The binder covers a patch of strands and loops on the PRC barrel domain of ribosome maturation factor RimM from Lactiplantibacillus plantarum. The patch includes an acidic loop, a second loop of charged and polar residues, and several nonpolar side chains.

Target sequence: AGEYYYHQIVGLQVVTTADEPLGTIKEILSPGANDVWVVKRDHGQSDVLLPKIPQVIKDVDLDAGVVTVELMEGL

The binder is an antibody Fv with a heavy chain (HC) and a light chain (LC), and its modelled contacts come from the three HC binding loops, CDR-H1 to CDR-H3. Residues are numbered sequentially along each chain.

Starting design: VH: QVQLVQSGAEVKKPGSSVKVSCKASGYNFIPRQMHWVRQAPGQGLEWIGVIAPYRGDTAYNQKFKGRATITADKSTSTAYMELSSLRSEDTAVYYCARLPGQEGYDDDLNTVWGQGTLVTVSS VL: QIQLTQSPSSLSASVGDRVTITCSASSSVKWMYWYQQKPGKAPKAWIYKTSNLQSGVPSRFSGSGSGTDYTLTISSLQPEDFATYYCQQNYEYPYTFGGGTKVEIK

Predicted complex (target, then binder):
Amino acid sequence: AGEYYYHQIVGLQVVTTADEPLGTIKEILSPGANDVWVVKRDHGQSDVLLPKIPQVIKDVDLDAGVVTVELMEGL
Amino acid sequence: QVQLVQSGAEVKKPGSSVKVSCKASGYNFIPRQMHWVRQAPGQGLEWIGVIAPYRGDTAYNQKFKGRATITADKSTSTAYMELSSLRSEDTAVYYCARLPGQEGYDDDLNTVWGQGTLVTVSS
Amino acid sequence: QIQLTQSPSSLSASVGDRVTITCSASSSVKWMYWYQQKPGKAPKAWIYKTSNLQSGVPSRFSGSGSGTDYTLTISSLQPEDFATYYCQQNYEYPYTFGGGTKVEIK
């Protein structure tokens, strides 16, 4: 129930709740209280760092290979 | 390589419907939006609408709402645009396209257009 | 909806000329996109996010602008540049395009 292994998450495609593709999850950082899912963007654009909290990670669809996220102000 | 291949030209009578297909290859179809745009002979470009295949969400130009239906088949990586109650002024080349997204996260270097489908509406 | 007015609608110029095409939006947008279209062909992405050249676009092309007023400039027109150029906004739905500017060689 919201617990995932590293290999299940790395490589998933990320879309926003507004249906725009953001990129691909390339790694997970575990700096403390919450994991951070690092999204690699196309063509060398800066990575996006997503805290693994319910306000940001809205859905993980392992069958489709898609994570749905909501980008908050300041992300 | 990224490619959008559309169905062939159609000749239709007024009052009928047409359904144009757009098969995508060379990229992951599911998370990426697909747009439809038309161009009447000698005229400019007119946006019809968009689908996000993952959730099936659509948005339409109000000019076509009620007549246009955009769908996607995730299993075949194919988008469709159906236009009903055809009139002679619907004669145009219809394009599918990946266009830049509103949030600015999409990489615009991957913008691509299908080859176009001529739909001729005449009696 | 946001209307885009391109100017001029057509122009004739000589090889080597500097050509400027304008695109005026009826209300402020965030970015302008430009497409090149040759007869019988689909449009090609040319300039994205106002000033960025698509891959393969010659450096004689440039884009600029902000708010409501945007331009596409060809610093030294070449024979292969004759085409119709369209601007496009993606700030709000419906996406809209300018009426096009047809560039012809004298």

The structures and the effects on binding are all predictions, and they may be mistaken. Each mutant is built on and compared with the template, the best design up to that point.

## HC Glu103→Gly and Leu109→Asp

Both mutations fall in CDR-H3. HC Glu103 hydrogen-bonds to target Thr16 and lies against Ala18 and Glu20, while HC Leu109 rests on target His43.

The mutant is predicted to bind more weakly. It has no reliable modelled placement, so its contacts are unknown, and neither mutation can be singled out.

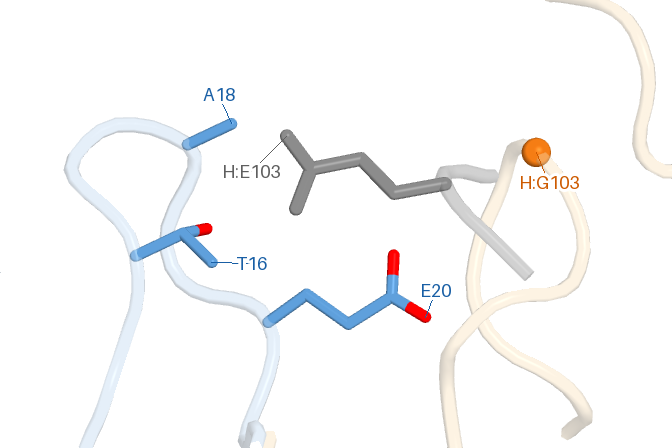
HC Glu103→Gly overlaid on the template's pose, with the old side chain in gray, the new residue in orange and target Thr16, Ala18 and Glu20 in blue. The close-ups each come from a single predicted structure, whose polar contacts are dashed; a bond that most other predictions lack is treated as absent in the text.

## HC Pro31→Ile and Glu103→Tyr

HC Pro31, in CDR-H1, touches target Gln13, and HC Glu103 sits beside the acidic loop.

Weaker binding is predicted for this pair. Both replacements add bulk that may be hard to accommodate, but the modelled complex is too uncertain to show a cause.

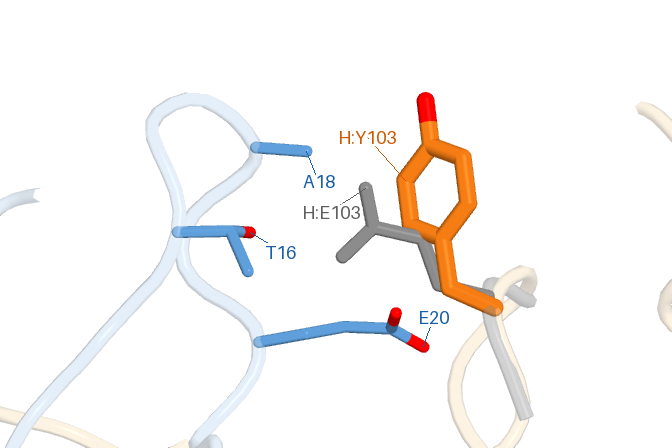
HC Glu103→Tyr beside target Thr16, Ala18 and Glu20.

## HC Asp106→Asn

In CDR-H3, HC Asp106 lies against target Glu20 and Pro21, and its backbone hydrogen-bonds to Glu20. Asparagine keeps the shape and removes the charge.

This mutant is expected to bind more weakly. Its position on the target is unclear, so contacts cannot explain the loss.

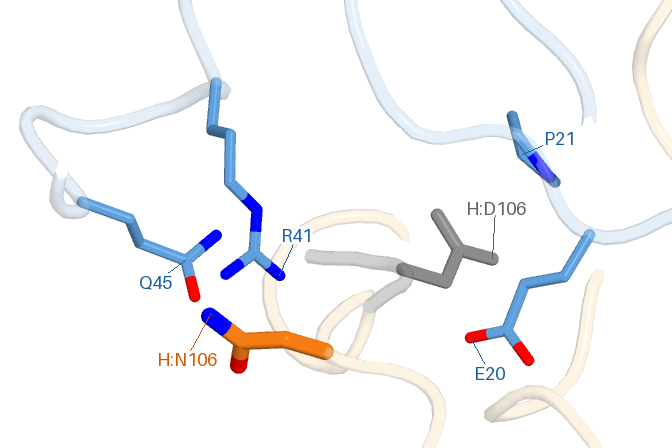
HC Asp106→Asn overlaid on the template's pose, with target Glu20, Pro21, Arg41 and Gln45.

## HC Arg32→Tyr

HC Arg32, in CDR-H1, leans on target Pro21 and forms a salt bridge with target Asp42.

The mutant is predicted to bind more tightly and becomes the template. Tyrosine keeps the Pro21 contact without the salt bridge. HC Tyr54 and Arg55 gain contacts with target Val15 and Thr17, respectively, while HC Asp106 loses its backbone hydrogen bond. Aromatic rings stack well on proline, which may outweigh the lost charge pair.

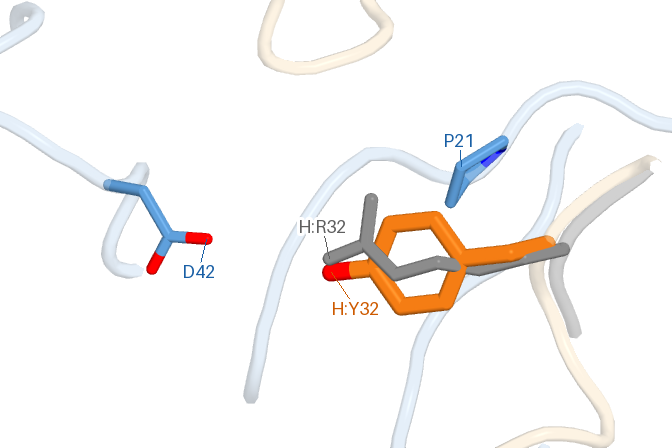
HC Arg32→Tyr with target Pro21 and Asp42.

## HC Asp57→Arg

In CDR-H2, HC Asp57 presses against target Asp19, putting two negative charges together.

The prediction is tighter binding, and the arginine is carried forward. It forms a salt bridge with Asp19, although the recently gained contacts with target Val15 and Thr17 disappear. Turning repulsion into attraction is the likely benefit.

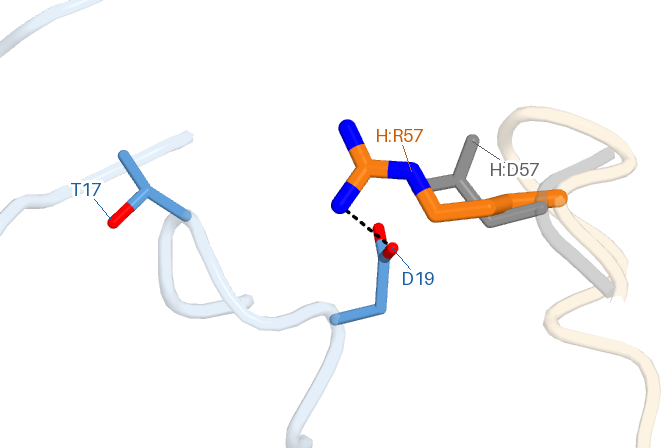
HC Asp57→Arg with target Thr17 and Asp19.

## HC Ile30→Phe

HC Ile30, in CDR-H1, only grazes target Val66.

With phenylalanine here, the design is predicted to bind more weakly. The ring reaches target Ala64 and Val66, and contacts appear elsewhere, but HC Tyr54 no longer lies against target Asp61. The two rings may compete for the same patch, so added contact need not help.

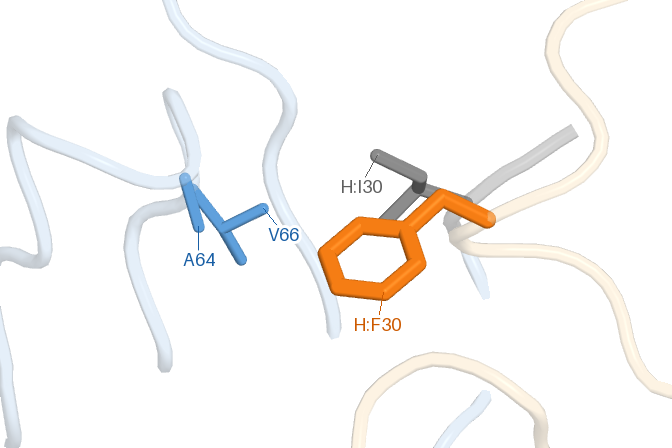
HC Ile30→Phe near target Ala64 and Val66.

## HC Glu103→Arg

In this template, HC Glu103 touches target Ala18 and the like-charged Glu20, to which its backbone also hydrogen-bonds.

Predicted binding is about the same, and the template stays. Arginine keeps the backbone bond, and HC Gly104 and Tyr105 gain contacts with target Glu20. Since reversing the charge brings no clear gain, repulsion here probably costs little.

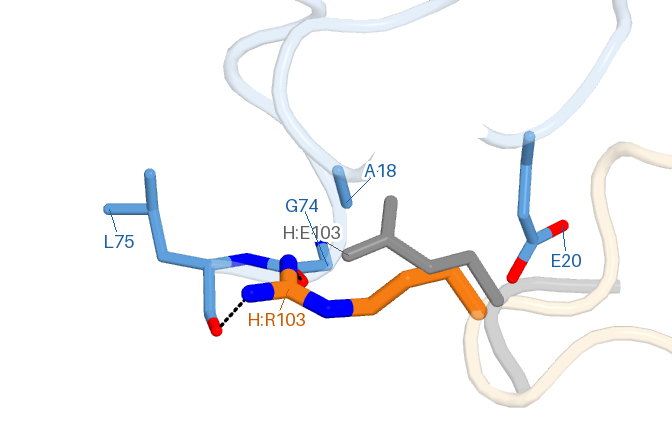
HC Glu103→Arg with target Ala18, Glu20, Gly74 and Leu75.

## HC Asp107→Ala

HC Asp107, in CDR-H3, hydrogen-bonds to target His43 and Gln45 while sitting close to the negative Asp42.

The mutant is predicted to bind about as tightly as the template and is not kept. Alanine just brushes Asp42, and elsewhere some hydrogen bonds vanish while HC Arg55 gains a bond to target Thr68. Relief from repulsion may offset the losses.

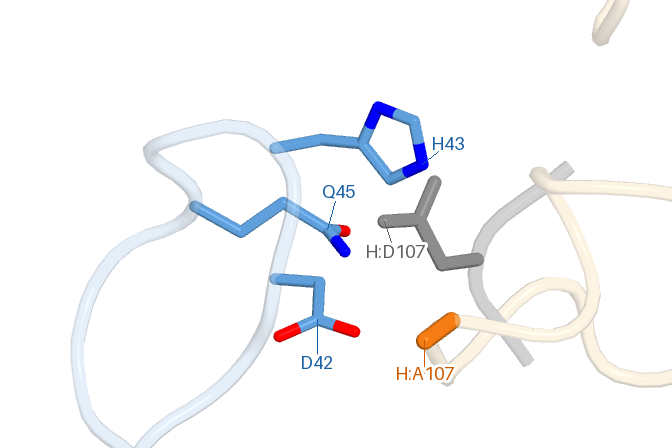
HC Asp107→Ala facing target Asp42, His43 and Gln45.

## HC Glu103→Gln

This mutation removes the charge of HC Glu103, next to target Ala18 and Glu20, while preserving its size.

Computed binding is essentially unchanged, so glutamate remains. Glutamine holds the same contacts and adds a hydrogen bond to target Thr16, again suggesting that charge matters little at this position.

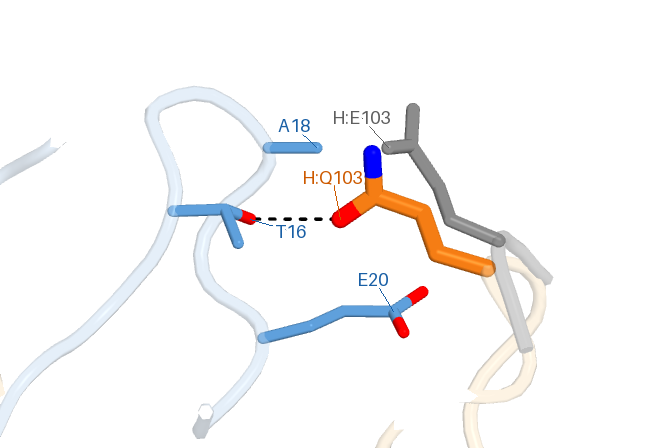
HC Glu103→Gln with target Thr16, Ala18 and Glu20.

## HC Pro31→Val and Tyr105→Leu

HC Pro31 touches only target Gln13. In CDR-H3, HC Tyr105 lies against target Thr16, Leu22 and Leu71, with backbone hydrogen bonds to Glu20 and Arg41.

The double mutant is predicted to bind more tightly, and both mutations enter the template. Valine reaches target Val15 and Pro21 as well as Gln13. Leucine keeps the two target leucines and the Arg41 bond but gives up Thr16 and the Glu20 bond. A better nonpolar fit is plausible at either site, though their contributions cannot be separated.

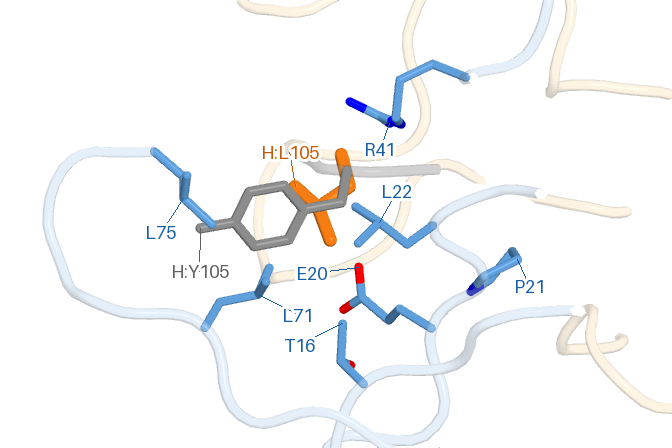
HC Tyr105→Leu among target residues including Thr16, Leu22, Arg41 and Leu71.

## HC Ala52→Tyr

The small HC Ala52, in CDR-H2, sits against target Asp19.

Tyrosine makes no appreciable difference to predicted binding and is not adopted. It too touches only Asp19, while HC Asn28, Val31 and Gln33 lose some contact with the target. The ring seems to be tolerated without finding a new partner.

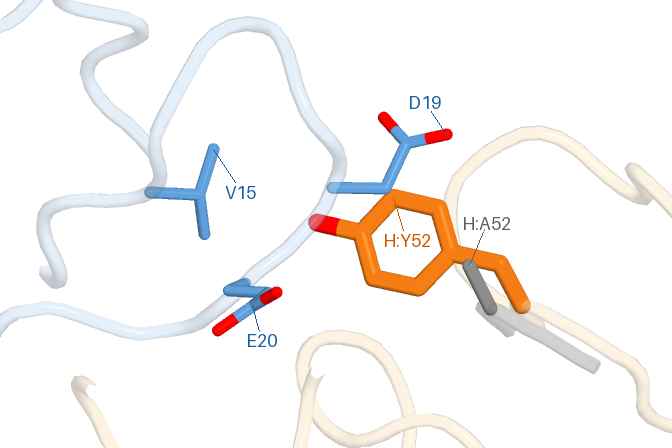
HC Ala52→Tyr with target Val15, Asp19 and Glu20.

## HC Glu103→Gly

Glycine now comes alone. In the current template, HC Glu103 hydrogen-bonds to target Thr16 and touches Ala18 and Glu20.

The mutant is expected to bind about equally well, leaving the template unchanged. Glycine retains only the backbone hydrogen bond to Glu20, so the side chain appears dispensable. That casts suspicion on HC Leu109→Asp in the first mutant, although the template differed then.

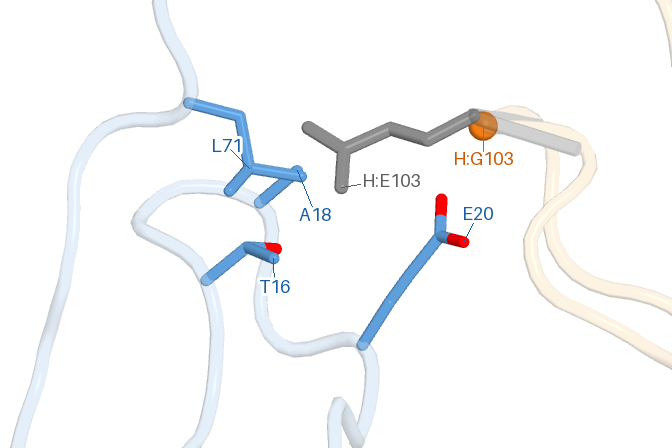
HC Glu103→Gly with target Thr16, Ala18, Glu20 and Leu71.

## HC Tyr54→Arg and Leu105→Ile

HC Tyr54, in CDR-H2, hydrogen-bonds to target Asp61 and covers Ala64 and Val66. HC Leu105 meets target Leu22 and Leu71.

Together, the mutations weaken predicted binding. Arginine keeps Val66 and bonds to target Thr68 but loses Asp61 and Ala64, while isoleucine trades Leu71 for target Glu20. Either could be responsible, since both give up nonpolar contact.

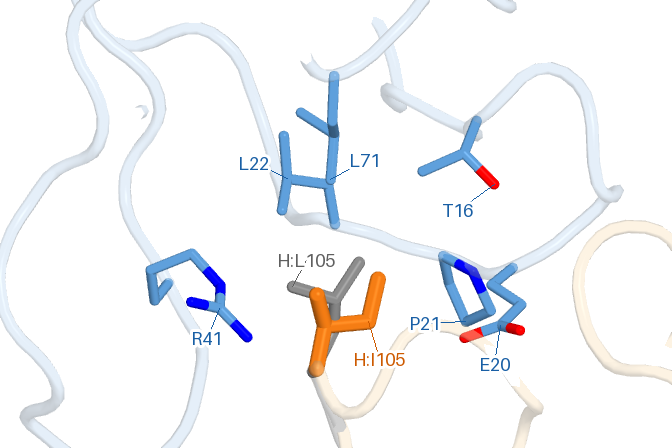
HC Leu105→Ile among target residues including Glu20, Leu22, Arg41 and Leu71.

## HC Val31→Glu

HC Val31 nestles among target Gln13, Val15 and Pro21.

This mutant is predicted to bind far more weakly. No dependable bound structure emerges, but a likely reason is the cost of putting a negative charge against a largely nonpolar spot on an acidic target.

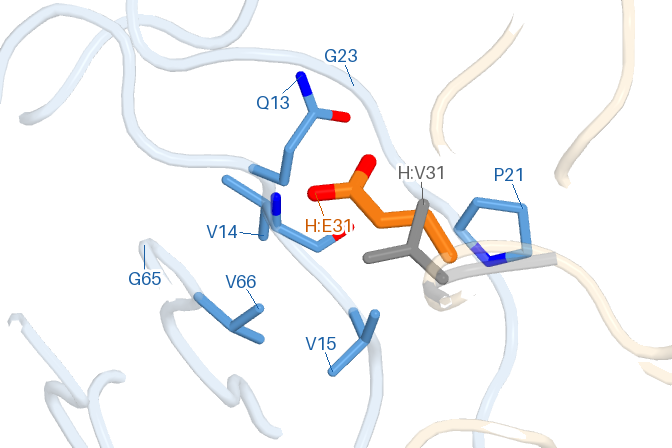
HC Val31→Glu overlaid on the template's pose, near target residues including Gln13, Val15 and Pro21.

## HC Val31→Ala and Asp106→Ile

HC Val31 spans target Gln13, Val15 and Pro21, whereas HC Asp106 has no consistent target contact in this template.

The pair is predicted to bind more weakly. Alanine reaches only Gln13, and the new isoleucine touches Pro21. Nearby, HC Ile30 gains target Val66 and HC Asn28 loses Gln13. Reduced packing at HC position 31 may be the cause, but removing HC Asp106 was also unfavorable earlier.

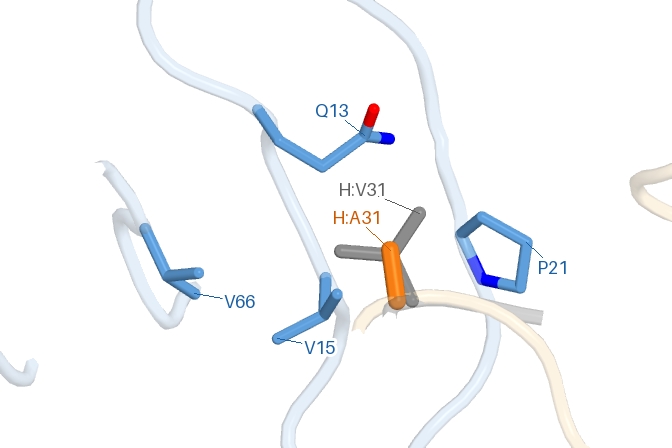
HC Val31→Ala with target Gln13, Val15, Pro21 and Val66.

## What this surface wants

The best design carries HC Pro31→Val, Arg32→Tyr, Asp57→Arg and Tyr105→Leu. It is predicted to bind far more tightly than the starting design, and its interface is modelled with moderate confidence.

Final design: VH: QVQLVQSGAEVKKPGSSVKVSCKASGYNFIVYQMHWVRQAPGQGLEWIGVIAPYRGRTAYNQKFKGRATITADKSTSTAYMELSSLRSEDTAVYYCARLPGQEGLDDDLNTVWGQGTLVTVSS VL: QIQLTQSPSSLSASVGDRVTITCSASSSVKWMYWYQQKPGKAPKAWIYKTSNLQSGVPSRFSGSGSGTDYTLTISSLQPEDFATYYCQQNYEYPYTFGGGTKVEIK

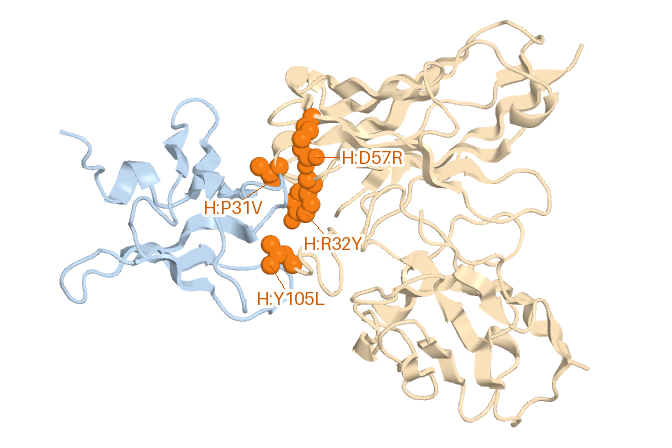
The final complex, with the target in pale blue, the binder in pale orange and side chains that differ from the start as orange spheres.

The predictions favor positive charge facing target Asp19, supplied by HC Arg55 and Arg57, and tyrosine at HC 32, which in the final model lies on target Pro21 and hydrogen-bonds to Asp42. Single mutations support the choices at HC 32 and 57.

They also favor medium-sized nonpolar side chains: valine at HC 31 against target Val15 and Pro21, and leucine at HC 105 against target Leu22 and Leu71. HC Tyr54 appears to suit the mixed patch of target Asp61, Ala64 and Val66. These preferences rest mostly on paired mutations and are less certain.

At HC 103, the backbone bond to target Glu20 persists across several side chains with little change in predicted binding, and HC 52 and 107 each tolerate the replacement tried. The predictions argue against phenylalanine at HC 30, against replacing HC Asp106, and most strongly against glutamate at HC 31.